Client: The target is Pseudomonas PilM, a type IV pilus biogenesis protein.

Target sequence: MPLLWLFFAILLTSQALFNTHQAGITQAMTDAEISATAGSILVYRNFVAMYAESNPAFVGSAGDVQMSIPSWYIRPPGLNNYIVTGRSYVYYTTMLPGLVGSLAAKTESTTVGTNVGGVLNSPNTGNTGIVLPAQVPVAATVIVQ

Starting minibinder: DSENEIQLKRAKRIRKQNRRFYKSLEEAIEEILDNEPLDEDERENLKALYKLVKKKSKASEKMFEKIEKKLKQ

In silico complex, binder last:
Amino acid sequence: MPLLWLFFAILLTSQALFNTHQAGITQAMTDAEISATAGSILVYRNFVAMYAESNPAFVGSAGDVQMSIPSWYIRPPGLNNYIVTGRSYVYYTTMLPGLVGSLAAKTESTTVGTNVGGVLNSPNTGNTGIVLPAQVPVAATVIVQ
Amino acid sequence: DSENEIQLKRAKRIRKQNRRFYKSLEEAIEEILDNEPLDEDERENLKALYKLVKKKSKASEKMFEKIEKKLKQ
Repeated sequence: MPLLWLFFAILLTSQALFNTHQAGITQAMTDAEISATAGSILVYRNFVAMYAESNPAFVGSAGDVQMSIPSWYIRPPGLNNYIVTGRSYVYYTTMLPGLVGSLAAKTESTTVGTNVGGVLNSPNTGNTGIVLPAQVPVAATVIVQ
Repeated sequence: DSENEIQLKRAKRIRKQNRRFYKSLEEAIEEILDNEPLDEDERENLKALYKLVKKKSKASEKMFEKIEKKLKQ
């Protein structure tokens, strides 16, 4: 699958559009941080998903060079992956209130949440029953492919 | 450090994060426009997205300029 179409779909669906409302300095900064972080995470998730699809036997964490991540992409610190034979887990370990909600709103999937006791906990539905690999840290924000 | 100085450091960090994110989108769109076979509709859509990304990048910078000015007092 061409990288172009996947990236274009990400840009359209994850648009980090900054709609400034005069709500105050703290809220404006928080909204900007959440938007940019969510956008960066969704771009990374697509690279990981493409790699997992192209390498269906792969198990482990794929490196940036291994995934041929383009030079224009700068991965946020704390953003990592784990892959189990086509299933990908993208996780972010920096605490950012509001991020999980933003990611859930920007995706049409219910497989976004946090790692609560080894299970994916959705902001909308709670405990999803999706068991996460041990490599995903507790409390991390998680996107399951 | 005063509360304003703490918030100024946060504002500068987030401003840099936003600038980098918008720049990465601009570069990605430029690379696609330069290297991928696109039909006319796809090309027009990407050009429109490129303009939108640049507009949002400028708005973000202007917002942070105002925030930093207010926090410096």

Consultant: All structures and binding outcomes here are predictions, with no measurements behind them.

Client: The first step is p.Phe21Leu + p.Leu49Phe in the binder. What happens?

Consultant: Phe21, in helix 1, rests against target Ala36 and Gly39, while Leu49, in helix 2, grazes target Leu11. Computed binding goes down sharply. Leu21 meets target Thr13, Leu17 and Ala36, Phe49 meets target Ile10, Ser14 and Phe18, and binder Ser24 gains a hydrogen bond to the backbone of target Trp72. Losing the ring over Gly39 may outweigh these contacts, but either mutation could be responsible.

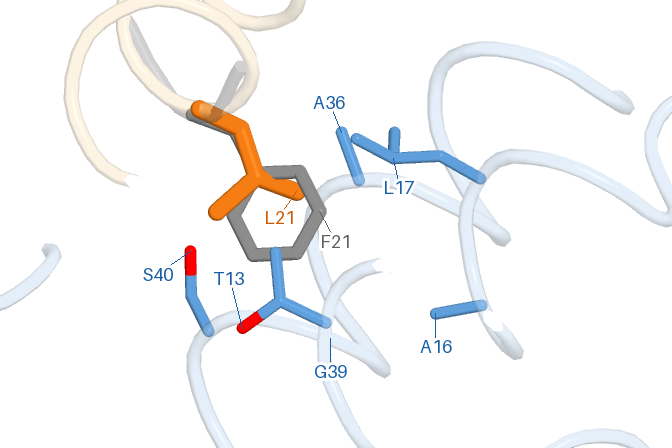
Binder p.Phe21Leu, with the old side chain gray, the new one orange, and target residues including Leu17, Ala36 and Gly39 blue. Dashes in these pictures mark polar contacts in a single prediction; the text goes by what most predictions agree on, which may be fewer bonds.

Client: What about p.Phe21Asn alone?

Consultant: This replaces the same ring over target Ala36 and Gly39, and is far inferior by the score. No reliable pose emerges. Those small target residues probably need a broad nonpolar cover, which a short amide cannot supply.

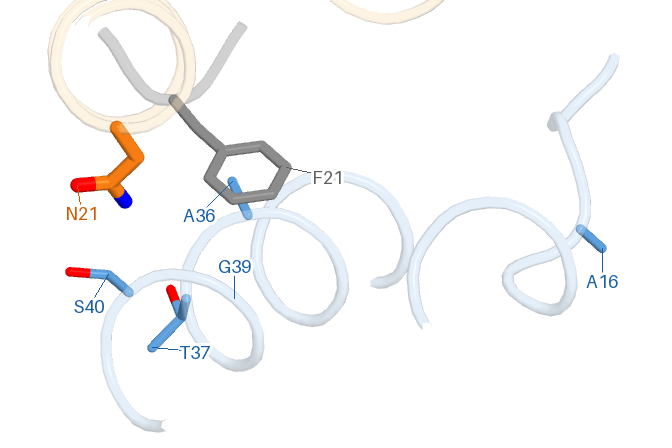
Binder p.Phe21Asn, with target Ala36, Gly39 and Ser40.

Client: And p.Glu27Gly?

Consultant: Binder Glu27 lies against target Trp72. Computed binding goes down. Gly27 makes no lasting contact, although binder Ser24 gains a hydrogen bond to the Trp72 backbone and binder Ile32 reaches target Leu3. Removing the side chain likely costs packing, and glycine may also loosen helix 1.

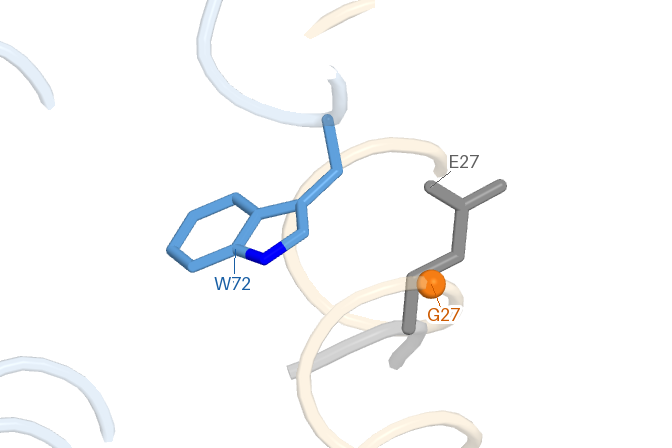
Binder p.Glu27Gly beside target Trp72.

Client: How does p.Ser24Arg fare?

Consultant: Binder Ser24 also touches target Trp72. The variant is far inferior by the score and cannot be placed with confidence. Arginine may be too bulky for a spot that accommodates serine.

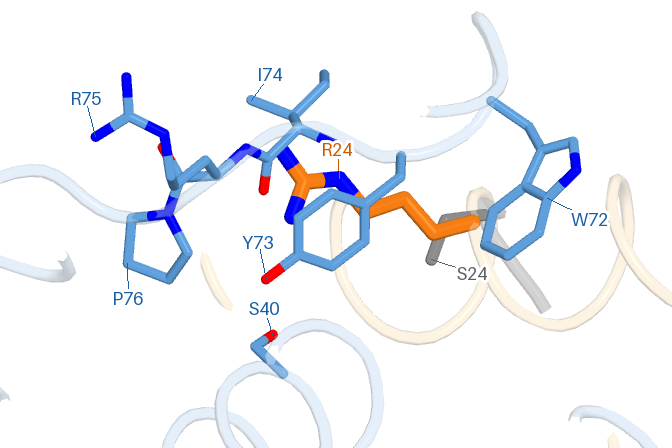
Binder p.Ser24Arg laid onto the earlier pose, with target Ser40 and Trp72 through Pro76.

Client: What comes of p.Gln7Arg + p.Leu52Lys?

Consultant: Binder Gln7 brushes target Met29, and binder Leu52 has no consistent partner on the target. Computed binding drops steeply, leaving no dependable pose. Such sparse contacts do not explain the loss, and the two mutations cannot be judged separately.

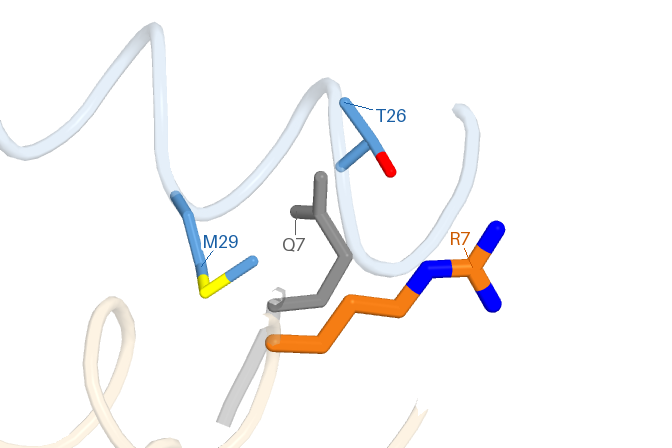
Binder p.Gln7Arg, with target Thr26 and Met29.

Client: What does p.Lys66Glu do?

Consultant: Lys66, in binder helix 2, makes no regular contact with the target. Computed binding goes up, so this variant replaces the start as the parent sequence, on which mutations are made and against which they are compared. Glu66 has no regular contact either. The charge reversal might improve the binder's own electrostatics, but the interface offers no direct explanation.

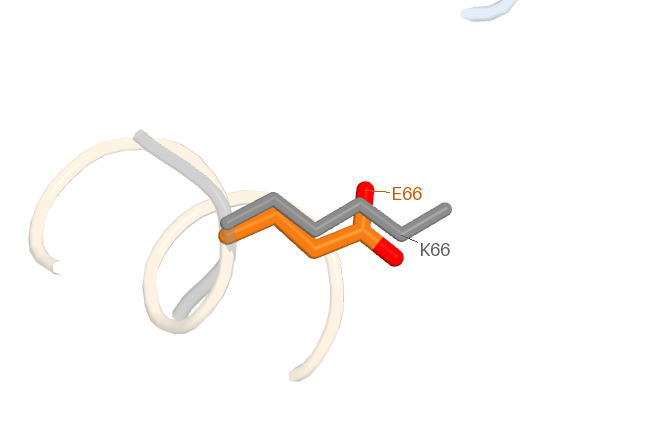
Binder p.Lys66Glu, with no target residue near enough to draw.

Client: Next is p.Ile67Val.

Consultant: Ile67, in binder helix 2, sits against target Ile25 and Met29. Valine is inferior by the score. It keeps both partners, but with one carbon fewer it probably fills the space between them less well.

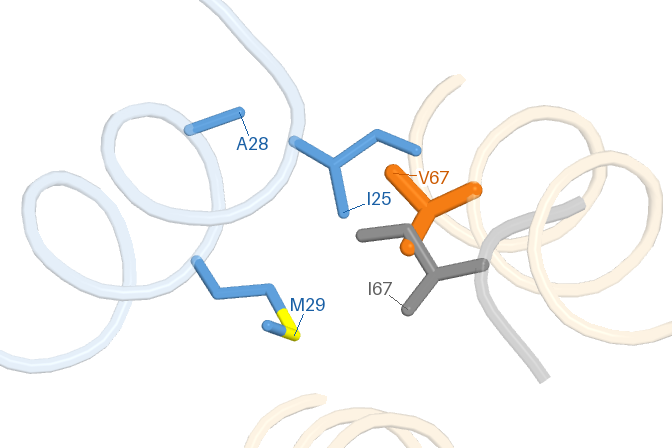
Binder p.Ile67Val, with target Ile25, Ala28 and Met29.

Client: And p.Leu46Ala?

Consultant: Leu46, also in binder helix 2, leans on target Phe7. This step is superior by the score, and the mutation joins the parent sequence. Ala46 has no lasting target contact, binder Ile32 leaves target Phe7, and binder Leu49 leaves target Leu11. Lost contacts alone do not explain a gain, though a smaller side chain may let the remaining interface settle better.

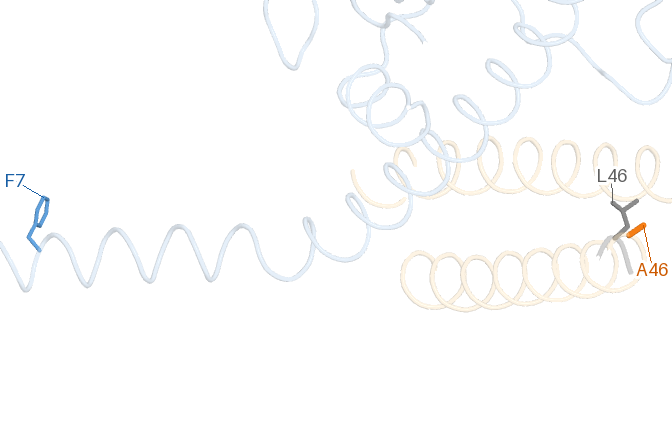
Binder p.Leu46Ala beside target Phe7.

Client: What about p.Gln7Val + p.Glu31Met?

Consultant: In the parent sequence, Gln7 now rests on target Met29, and Glu31 hydrogen-bonds to target Trp72. Computed binding falls a long way, and the pose is uncertain. Methionine is a poor substitute in that hydrogen bond and valine is less suited to a helix, so either could contribute.

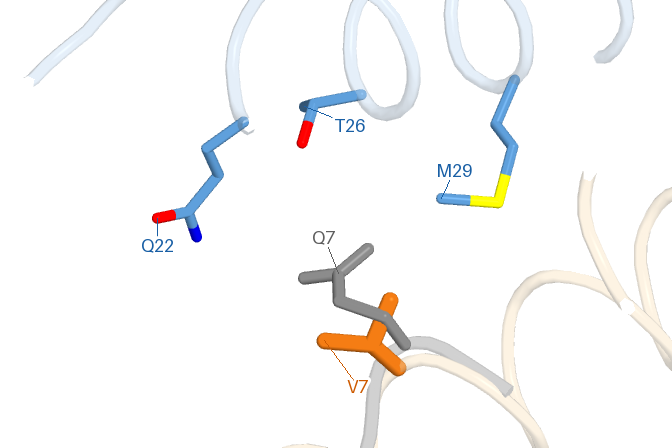
Binder p.Gln7Val laid onto the earlier pose, with target Gln22, Thr26 and Met29.

Client: How does p.Arg13Met turn out?

Consultant: Arg13, in binder helix 1, forms a salt bridge with target Glu33. By the score, methionine is far inferior. It finds no stable partner, and the pose shifts. Binder Arg10 gains contact with target Met29, but binder Gln17 leaves target Ala36 and binder Asn18 loses its hydrogen bond to the backbone of target Ala32. The charge pair probably helps hold the helix in position.

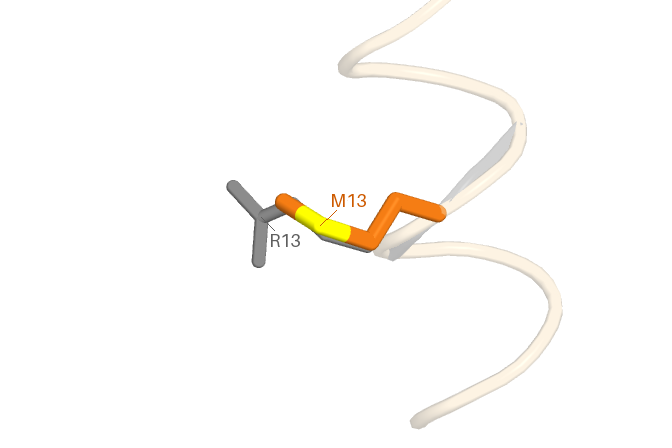
Binder p.Arg13Met, with the old binder laid onto the new pose and no target residue near enough to draw.

Client: And p.Leu71Gln?

Consultant: Leu71, near the end of binder helix 2, contacts target Ile25. Computed binding goes down greatly. Gln71 only skims Ile25, suggesting that a polar amide cannot replace leucine's hydrophobic packing.

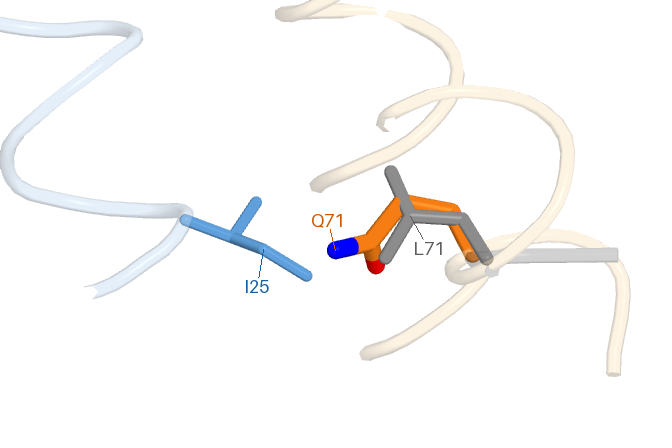
Binder p.Leu71Gln beside target Ile25, with the old binder laid onto the new pose.

Client: What follows from p.Phe64Lys?

Consultant: Phe64, in binder helix 2, covers target Ala32. The result is far inferior by the score, with no trustworthy pose. The likely cost is exchanging a broad ring for a charge at a nonpolar spot.

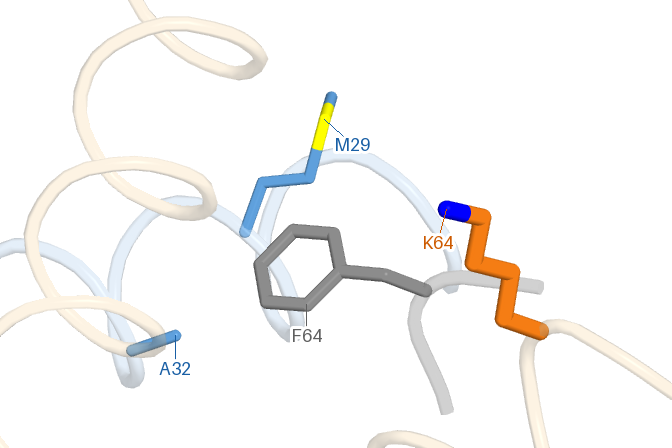
Binder p.Phe64Lys laid onto the earlier pose, with target Met29 and Ala32.

Client: What about p.Glu3Asp + p.Arg10Leu?

Consultant: Binder Glu3 lightly touches target Gln22, while binder Arg10 hydrogen-bonds to target Thr30 and forms a salt bridge with target Glu33. Computed binding goes down heavily, and the binder has no reliable placement. Leucine can make neither of arginine's polar interactions, a plausible cause, although this step does not isolate it.

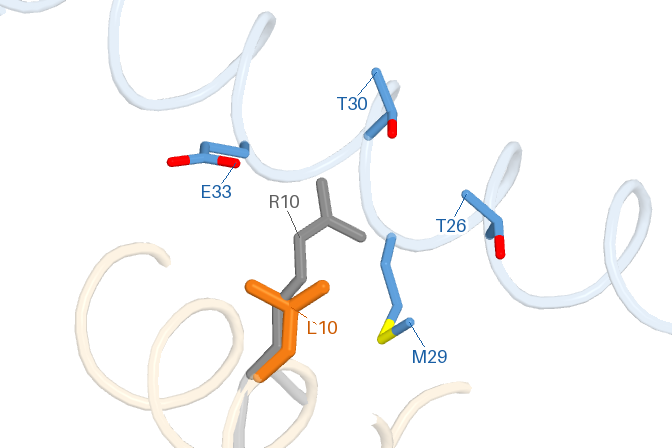
Binder p.Arg10Leu laid onto the earlier pose, with target Thr26, Met29, Thr30 and Glu33.

Client: And p.Ile67Asp?

Consultant: In the current parent sequence, Ile67 lies against target Met29. Aspartate proves far inferior by the score and gives no convincing pose. Together with the valine result, this suggests that the position needs both nonpolar character and enough bulk.

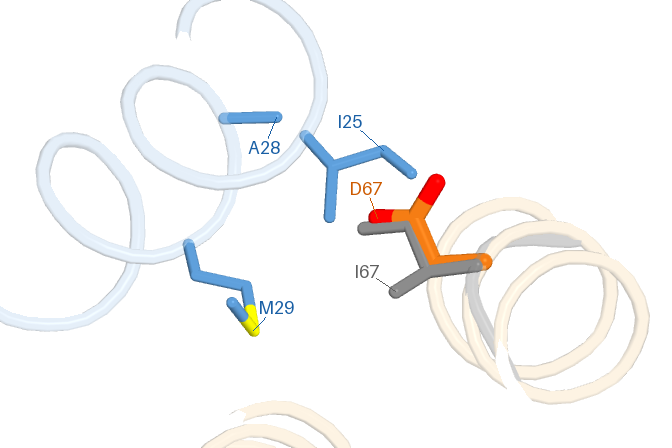
Binder p.Ile67Asp laid onto the earlier pose, with target Ile25, Ala28 and Met29.

Client: What does p.Leu71Asp do?

Consultant: It replaces the leucine resting on target Ile25. There is a large drop in computed binding, and the pose is unresolved. As with glutamine, a polar group seems a poor partner for that hydrocarbon side chain.

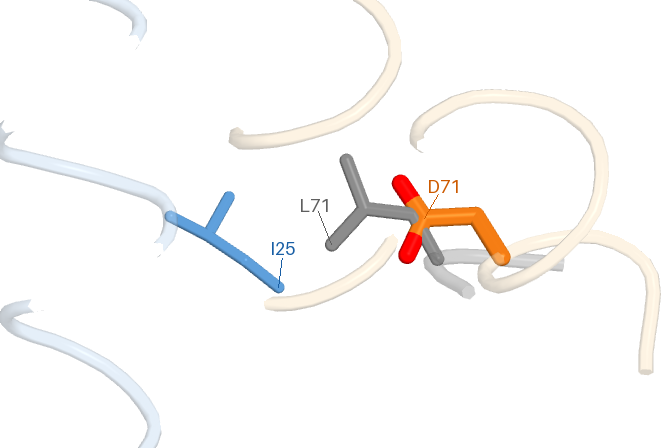
Binder p.Leu71Asp laid onto the earlier pose, with target Ile25.

Client: How about p.Asn18Val + p.Phe21Ala?

Consultant: Binder Asn18 touches target Ala32 and hydrogen-bonds to its backbone, while binder Phe21 now spans target Ala36, Gly39 and Ser40. The pair is far inferior by the score. Val18 contacts target Ala32 and Ala36 without the hydrogen bond, and Ala21 reaches only Ala36. Both losses may matter, and the result fits the other replacements of Phe21.

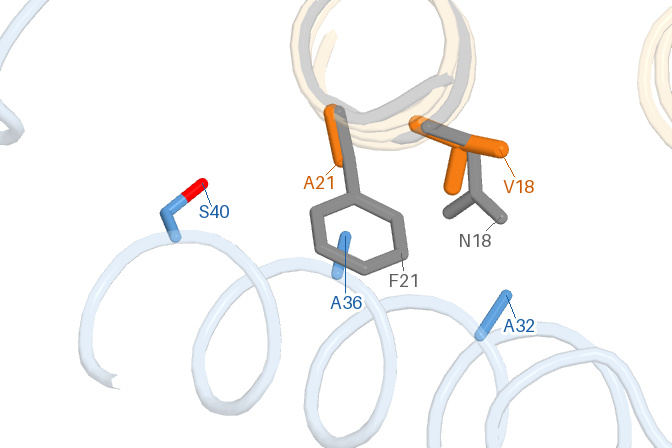
Binder p.Asn18Val + p.Phe21Ala, with target Ala32, Ala36 and Ser40 and the old binder laid onto the new pose.

Client: And p.Arg13Thr?

Consultant: Binder Arg13 pairs with target Glu33. Computed binding goes down sharply. Thr13 holds no lasting contact, and the pose moves. A long nonpolar replacement and a short polar one fare alike, which points to arginine's charge and reach.

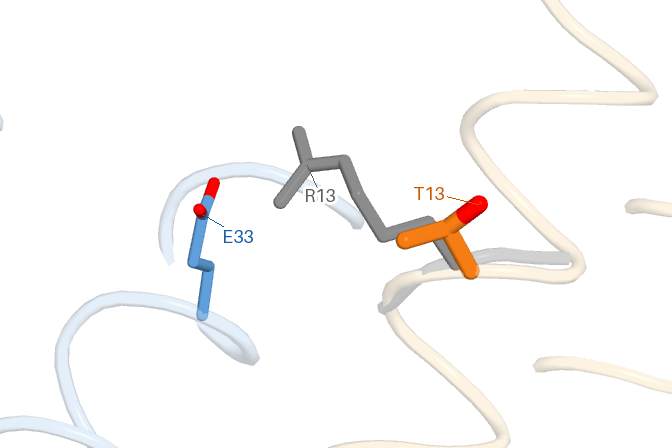
Binder p.Arg13Thr, with target Glu33.

Client: What happens with p.Ala28Gly + p.Glu31Asp?

Consultant: Binder Ala28 sits against target Trp72, and binder Glu31 hydrogen-bonds to it. Computed binding goes up, and both mutations enter the parent sequence. The pose shifts, with Gly28 just grazing Trp72 and Asp31 lying against it in place of the hydrogen bond. Smaller residues may allow a better seating around the ring, but neither mutation can take the credit alone.

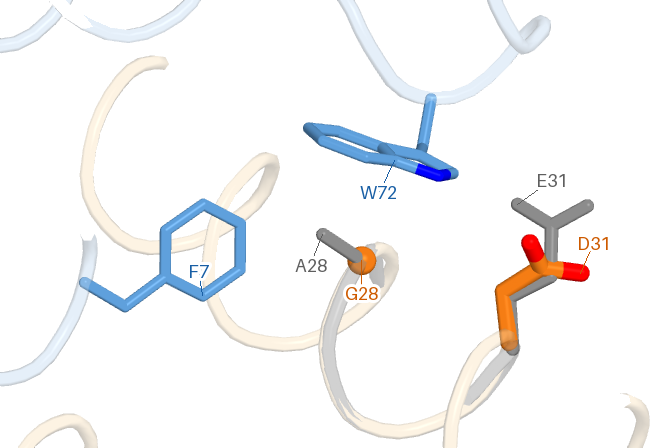
Binder p.Ala28Gly + p.Glu31Asp, with target Phe7 and Trp72 and the old binder laid onto the new pose.

Client: Which design is best overall?

Consultant: The one carrying p.Ala28Gly + p.Glu31Asp + p.Leu46Ala + p.Lys66Glu. It is far superior to the start by the score, and its predicted interface is confident.

Final sequence: DSENEIQLKRAKRIRKQNRRFYKSLEEGIEDILDNEPLDEDERENAKALYKLVKKKSKASEKMFEEIEKKLKQ

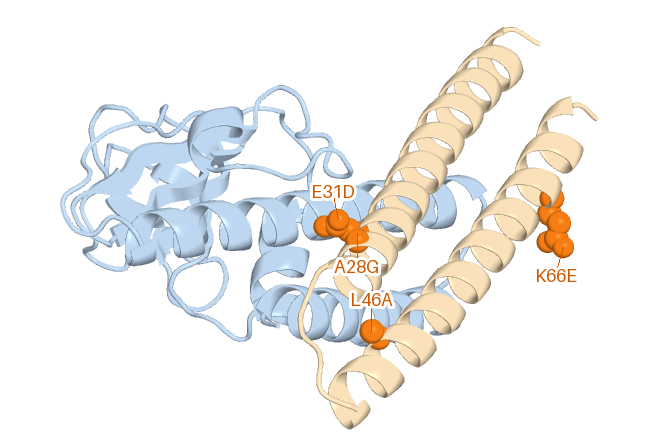
The whole final complex, with the target pale blue, the binder pale orange, and side chains that differ from the start as orange spheres.

Client: So what does this target want from a binder?

Consultant: The predictions favor a mix of polar and nonpolar contacts along the target's helical stretch from Ile25 to Gly39. On the polar side, binder Arg10 and Arg13 pair with target Glu33, with the clearest evidence for Arg13. Binder Gln7, Gln17 and Asn18 hydrogen-bond to target Thr26, Thr37 and the Ala32 backbone, respectively, though none is tested alone.

On the nonpolar side, they favor aromatic rings over small target residues, with binder Phe21 on Ala36 and Gly39 and binder Phe64 on Ala32. Full-sized aliphatic side chains at binder positions 67 and 71 suit the patch formed by target Ile25 and Met29, and binder Ile14 also covers Met29.

Around target Trp72, they favor keeping binder Ser24 and Glu27, with Gly28 and Asp31 taken as a pair. Binder Ala46 and Glu66 help without lasting target contacts. The changes to avoid are neutralizing binder Arg13, placing a bulky charged residue at position 24, and shrinking the hydrophobic side chains at 21, 64, 67 and 71 or making them polar.